The target is SUI1 domain-containing protein: MLPPIKMEQVENLKTVDPFADAGDVDLKSTNKIHIRSQQVSGPTKRDKEGNVKPRLVTTISGLPDRFDKKKILQFIKKKLACAGTIINDETWGEVIQLQGDLREEVQDFVSDRNGLELSRDLIVLH

The starting binder is a nanobody, numbered sequentially along its chain: EVQLVESGGGLVQTGGSLRLSCTASGSLSDVKNMGWYRQVPGTQYELVAGITSSFESYYEDSVKGRFTISRDNAKNTLYLQMNSLKPEDTGMYYCAGLWKGSKNASWGQGTQVTVSS

This is the structural model for those sequences.
């Protein structure tokens, strides 16, 4: 795969030693990871057939504090060829927001052994 | 796996224009996201412009008003029209796309853009 988005780079997505909290449960965290798709307001674009398509974003909230959300965002943008940003939510703090409906792709990344390696039991798809 | 091939890079003077092309081996009707990335050696990849299956476009602030992303599904080709080029636009430009059913985007080999002062 070129450019070299290699699976080894996933280990650099953490803010601390990648193996410091190598268990699948953070002792401080009992919260679930929420992956949502939401329609956003704004000008709607048409596909090549002229059909109106909703403008969707995907948000990821509840990631354990040991993860560096900025590094995760940059990795996901390359992995999924999407735009994205970090937003601040009153409830969740820093939330990763991606352009498009990428719920399944994000779930796979979060739970993948070559991703964040979190249990699917921690993930709630909305 | 979808193959992506970029073309259209080259050397151009400040103020000039280039049109990059990216031809896909798979149907663009099946793409979820596509975009153009650039990298100056020693830096992180930067998403310059992107387009979704609903044709929603994204542009990095530094290229807004100068660059235009577009796609021609009949030709399986993504374009980047780059106008009013500046030396800071110099870099290797990559096409990338995420197809339905894939866990990872497909990436092209890159095409060099060099803007001389």
């Amino acid at each position: 795969m070129l450019p070299p988005i290699k699976m080894e780079q996933v280990e650099n997505l953490k803010t601390v030693d990648p193996f410091a909290d190598a268990g699948d449960v953070d002792l401080k965290s009992t919260n679930k990871i929420h992956i949502r798709s939401q329609q956003v307001s704004g000008p709607t674009k048409r596909d090549k057939e002229g059909n109106v398509k909703p403008r969707l974003v995907t948000t990821i909230s509840g990631l354990p504090d040991r993860f560096d959300k900025k590094k995760i965002l940059q990795f996901i943008k390359k992995k999924l060829a999407c735009a994205g940003t970090i937003i601040n939510d009153e409830t969740w703090g820093e939330v990763i927001q991606l352009q498009g409906d990428l719920r399944e792709e994000v779930q796979d990344f979060v739970s993948d052994r070559n991703g964040l390696e979190l249990s699917r039991d921690l993930i709630v798809l909305h | 796996e979808v193959q992506l091939v970029e073309s259209g890079g080259g050397l151009v003077q400040t103020g000039g224009s280039l049109r990059l092309s990216c031809t896909a081996s798979g149907s663009l009707s099946d793409v979820k996201n596509m975009g153009w990335y650039r990298q100056v050696p020693g830096t992180q990849y930067e998403l310059v412009a992107g387009i979704t299956s609903s044709f929603e476009s994204y542009y990095e602030d530094s290229v807004k008003g100068r660059f235009t992303i577009s796609r021609d599904n009949a030709k399986n080709t993504l374009y980047l029209q780059m106008n009013s080029l500046k030396p800071e636009d110099t870099g290797m430009y990559y096409c990338a796309g995420l197809w339905k059913g894939s866990k990872n985007a497909s990436w092209g080999q890159g095409t060099q853009v060099t803007v001389s002062s």

All structures and effects below come from comparing computational predictions, not from measurements.

## Mutant 1: N33M/S54G/E56D

In the N33M/S54G/E56D mutant, predicted recognition of the target is poorer than in the parent, here the starting design. In CDR2, the shorter D56 loses the salt bridge that E56 makes with target R55, a plausible cause, while position 54 stays peripheral. In CDR1, M33 keeps contact with target C82 but leaves A81.

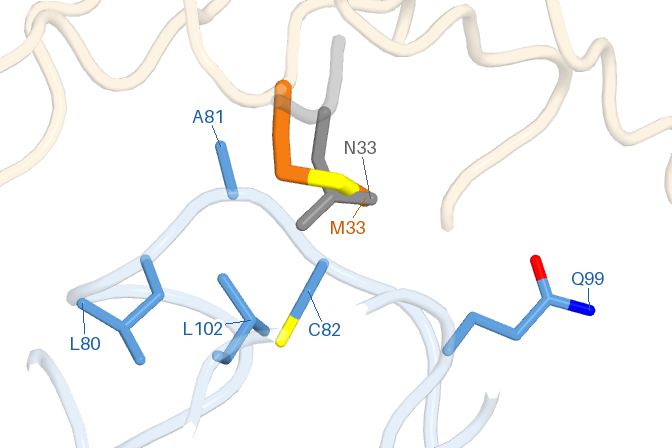
N33M near target A81 and C82, with the old side chain gray, the new one orange and target residues blue. Here and below, any dashes link polar atoms that lie close in one sampled model; some don't hold up in repeat predictions, and the text doesn't count them.

## Mutant 2: E56K/S57N/A96Y

For E56K/S57N/A96Y, the computed consequence for complex formation is a large loss. No reliable pose emerges, so the reasons are inferred. K56 would put a positive charge beside target R55 and K45, and Y96 in CDR3 would add bulk near target A81.

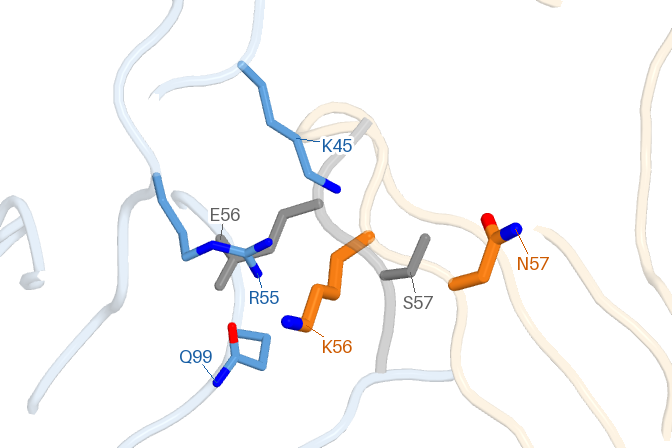
E56K and S57N with target K45, R55 and Q99.

## Mutant 3: S54Y/S57T/N104D

Modelled binding of S54Y/S57T/N104D shows a gain over the parent. In CDR3, D104 turns a hydrogen bond with target K79 into a salt bridge. Y54 rests against target P54 and L56, where serine made little contact, and T57 remains marginal. Either the charge pair or the added packing could be responsible. All three edits carry forward.

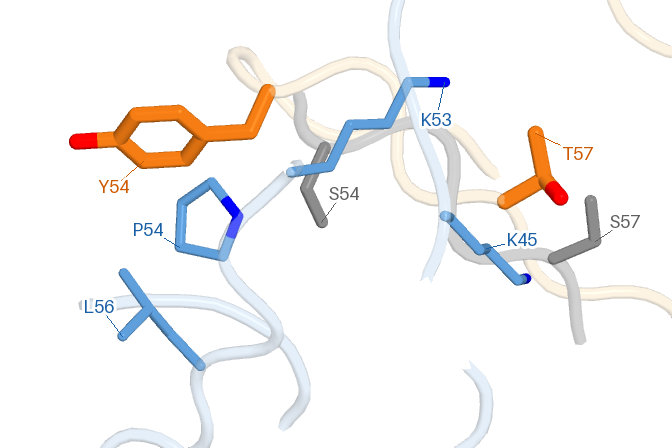
S54Y and S57T with target K45, K53, P54 and L56.

## Mutant 4: A105D

With A105D, the binder is predicted to hold the target far more loosely. In the parent, A105 in CDR3 makes a backbone-to-backbone hydrogen bond with target K79. The mutant cannot be placed with confidence, suggesting that so close an approach leaves no room for a larger, charged side chain.

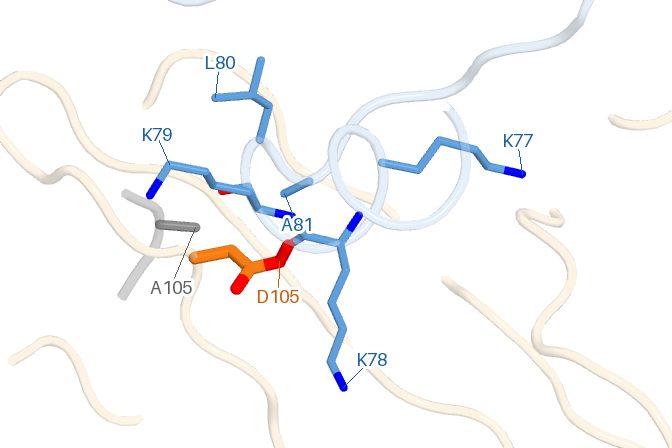
A105D beside the target stretch from K77 to A81.

## Mutant 5: F55Y/Y58F/D104L

F55Y/Y58F/D104L is expected to leave the binder much less tightly bound. L104 gives up the salt bridge to target K79 and meets L2 instead. Y55 trades a backbone hydrogen bond to target K53 for contact with K48, while F58 stays on target A83. The whole binder shifts and its E56 leaves target R55, making the loss hard to assign.

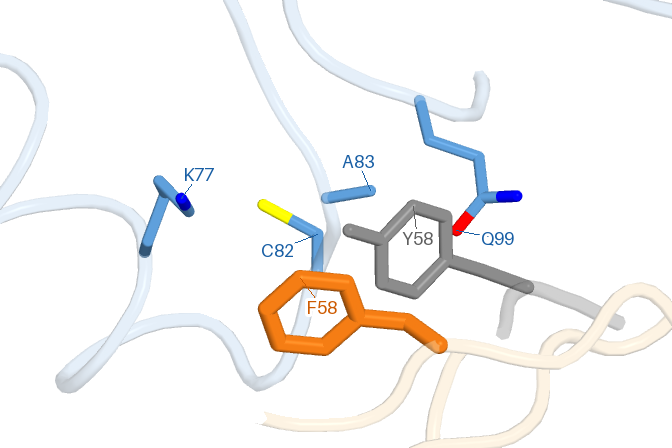
Y58F with target K77, C82, A83 and Q99.

## Mutant 6: Y54H/Y58V/D104G

In the Y54H/Y58V/D104G mutant, predicted recognition is far poorer, with no dependable pose. The edits shrink the side chains facing target P54, L56 and A83 and remove the charge paired with target K79. Any of these could contribute.

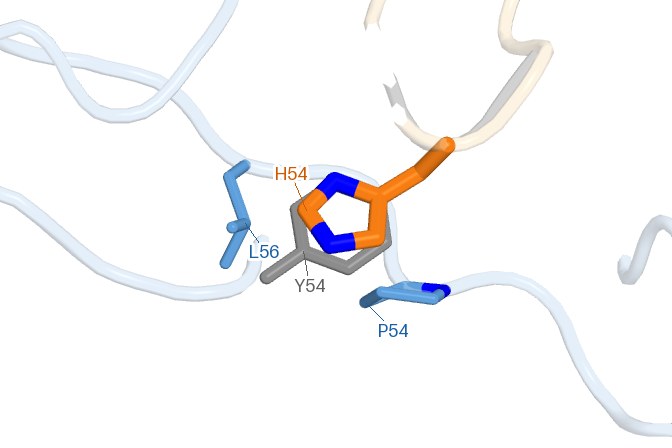
Y54H laid onto the parent's pose, with target P54 and L56.

## Mutant 7: K32Y/Y54I/K103L

K32Y/Y54I/K103L brings a loss in computed complex formation. In CDR1, K32 forms a salt bridge with target E105 and a hydrogen bond to the backbone of D101. Tyrosine only grazes E105, which may explain the drop. I54 contacts target K53 instead of P54 and L56, and L103 preserves the backbone hydrogen bond to target K79.

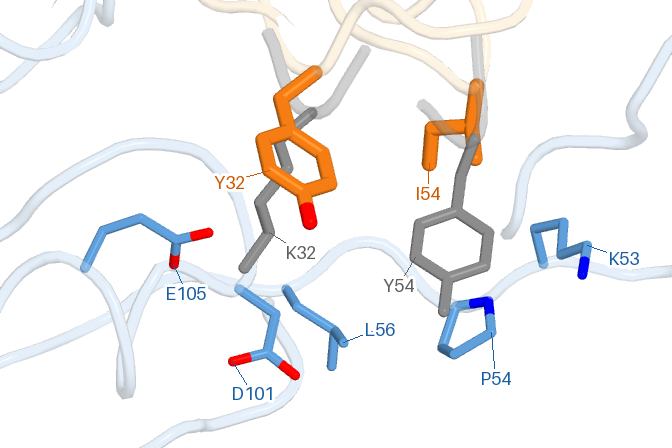
Y54I and K32Y with target K53, P54, L56, D101 and E105.

## Mutant 8: N33S/Y54A/E56Y

For N33S/Y54A/E56Y, modelled binding improves on the parent. Y56 gives up the salt bridge but lies against target T44, K45, P54 and R55 and hydrogen-bonds to the backbone of K45 and K53. A ring with a polar tip may suit this loop better than a charge does.

S33 gains a hydrogen bond to the backbone of target A81, A54 sits against target K53, and the unchanged Y58 now hydrogen-bonds to target R55 and Q99. The edits' shares cannot be separated, and all three enter the new parent.

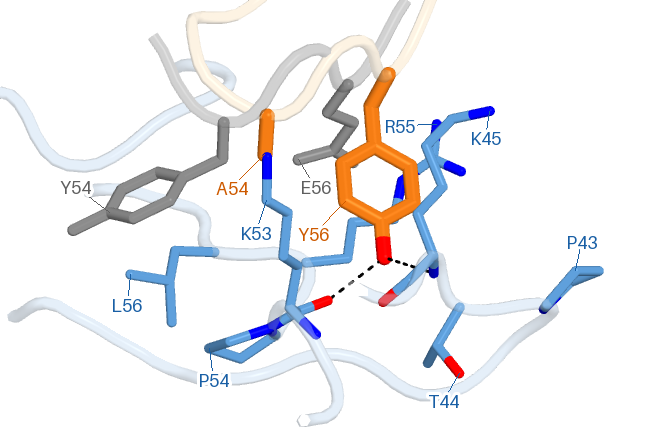
E56Y and Y54A with target T44, K45, K53, P54 and R55.

## Mutant 9: S33N/Y56P/L98D

The S33N/Y56P/L98D binder is predicted to bind far more loosely, and its placement is uncertain. N33 simply restores the starting residue, so the other edits are likelier causes. Proline removes the ring and hydroxyl of Y56, and D98 in CDR3 puts an acid where leucine meets the target's hydrophobic L80 and acidic E105.

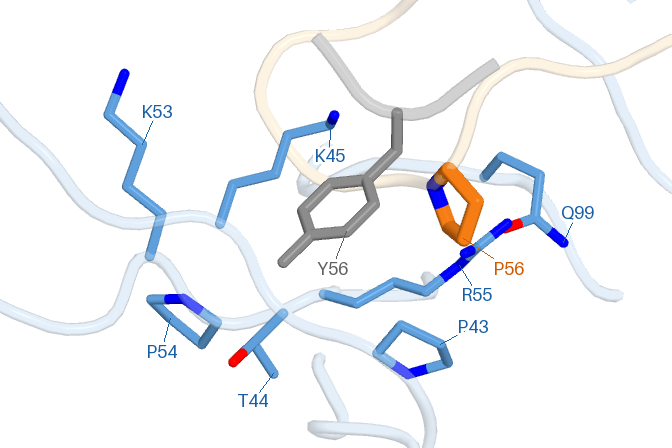
Y56P laid onto the parent's pose, with target T44, K45, K53, P54 and R55.

## Mutant 10: S33G/Y56K/Y58G

S33G/Y56K/Y58G is expected to weaken binding greatly. No trustworthy complex is found. The glycines strip away side chains that engage target A81, C82, A83, R55 and Q99, and K56 is probably unwelcome in a target loop already rich in positive charge.

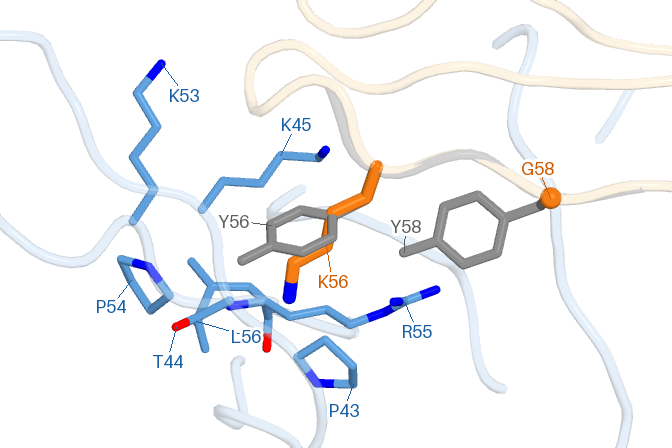
Y56K and Y58G laid onto the parent's pose, with target K45, K53, P54 and R55.

## Mutant 11: F55A

In the F55A mutant, predicted recognition is essentially intact. F55 leans on target K45, which alanine hardly reaches, and binder K32 picks up contact with target L102. The ring appears to contribute little. With no clear gain, the parent keeps F55.

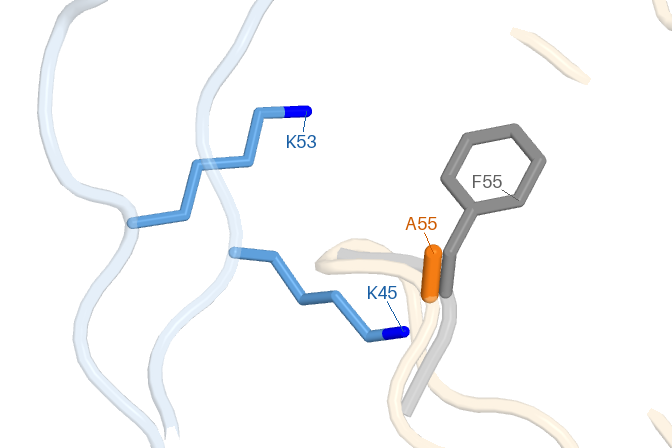
F55A with target K45 and K53.

## Mutant 12: G35F/F55K/Y56M

The computed effect of G35F/F55K/Y56M on complex formation is a large loss, with no reliable pose to inspect. M56 cannot reproduce tyrosine's side-chain hydrogen bonds, K55 would face target K45, and F35 may crowd the space near target A81.

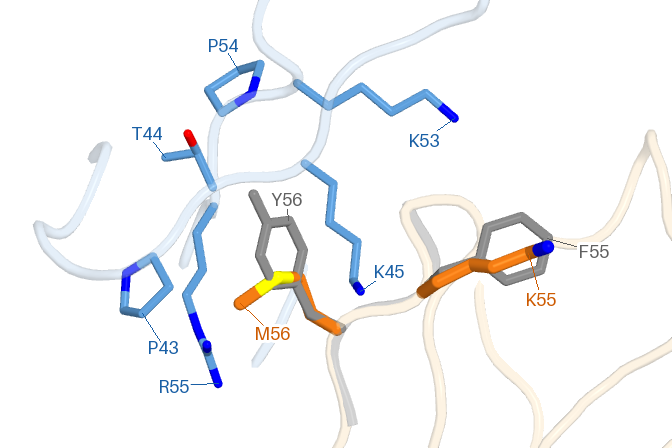
Y56M and F55K laid onto the parent's pose, with target T44, K45, K53 and R55.

## Mutant 13: S33Y/S102K/A105Y

Modelled binding of S33Y/S102K/A105Y falls far below the parent's, and the pose is unresolved. S33 and A105 both fit closely against the target stretch from K79 to C82, so tyrosines probably clash there. S102 only brushes target E105, and its part is unclear.

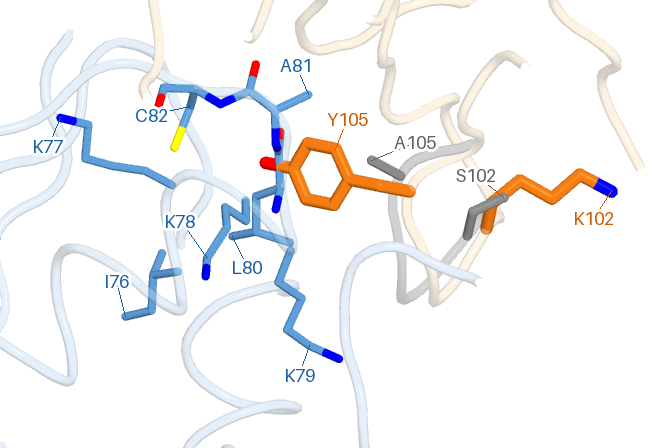
A105Y and S102K laid onto the parent's pose, with target I76 through C82.

## Mutant 14: Y58F/L98F/D104S

With Y58F/L98F/D104S, predicted binding is far looser. F58 keeps its packing but lacks the hydroxyl that bonds to target R55 and Q99. S104 reduces the salt bridge with target K79 to a hydrogen bond, while F98 still meets target L80 and E105. Binder Y37 and T52 also lose contact with target K78 and Q99, respectively. These modest changes may add up, but do not clearly explain so large a drop.

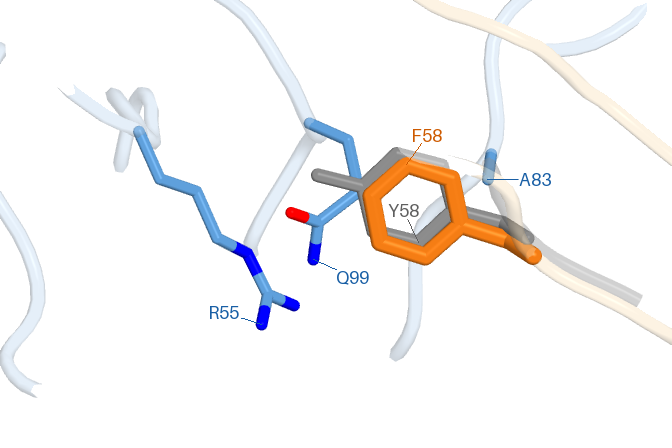
Y58F with target R55, A83 and Q99.

## Mutant 15: T52D

T52D is expected to leave the binder more tightly bound. Where threonine in CDR2 only rests against target Q99, aspartate hydrogen-bonds to it, and the backbone of binder Y56 does too. Binder Y58 loses its hydrogen bonds to target R55 and Q99, so the new arrangement apparently more than compensates, perhaps because a carboxylate is a good acceptor for the glutamine amide. The edit is kept.

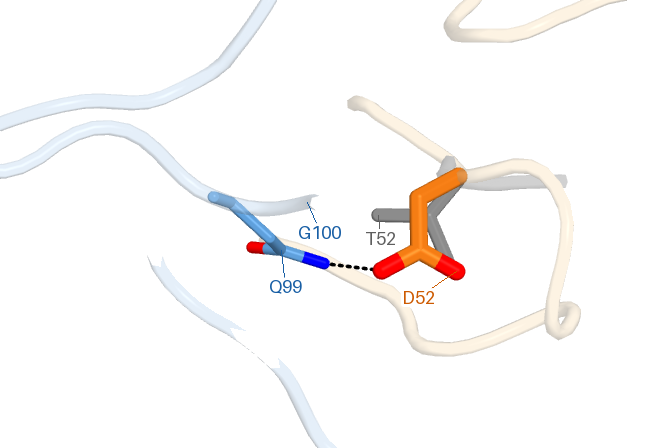
T52D with target Q99 and G100.

## The resulting design

The best design is mutant 15, which carries N33S/T52D/S54A/E56Y/S57T/N104D relative to the start. Its interface is confidently modelled, and its predicted binding is far better than the starting design's.

Final sequence: EVQLVESGGGLVQTGGSLRLSCTASGSLSDVKSMGWYRQVPGTQYELVAGIDSAFYTYYEDSVKGRFTISRDNAKNTLYLQMNSLKPEDTGMYYCAGLWKGSKDASWGQGTQVTVSS

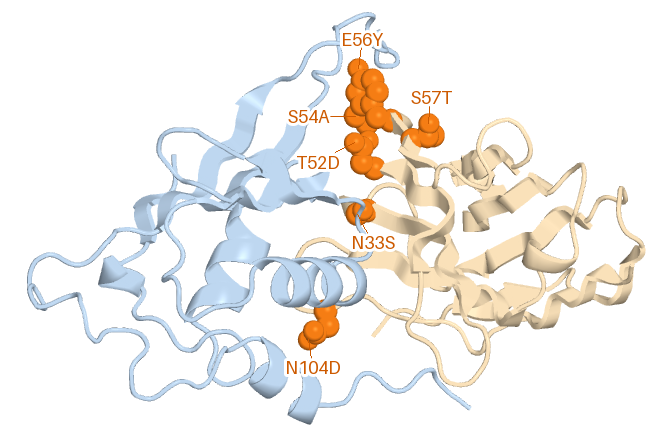
The final complex, with the target pale blue, the binder pale orange and side chains that differ from the start as orange spheres.

## What the target wants

Along the target stretch from K77 to A83, the predictions favor a close fit, with small binder residues at 33 and 105, leucine at 98 and aspartate at 104 to pair with target K79. Binder K32 supplies the opposite charge for target E105. Framework residues Y37, Y45, L47 and W107 also line the interface around target K77 and K78, though no mutant tests them.

In CDR2, the predictions favor tyrosine at 56, lying against the target loop around K45 and R55 and bonding to its backbone, and aspartate at 52 for target Q99. Tyrosine remains the safer choice at 58, whereas 54 and 55 tolerate alanine.

The predictions disfavor bulk or charge at binder position 105, lysine at 56, large rings at 33 or 35, and removing the charge at 32 or 104. Only T52D, F55A and A105D are tested alone, so the other preferences are inferred from combined edits.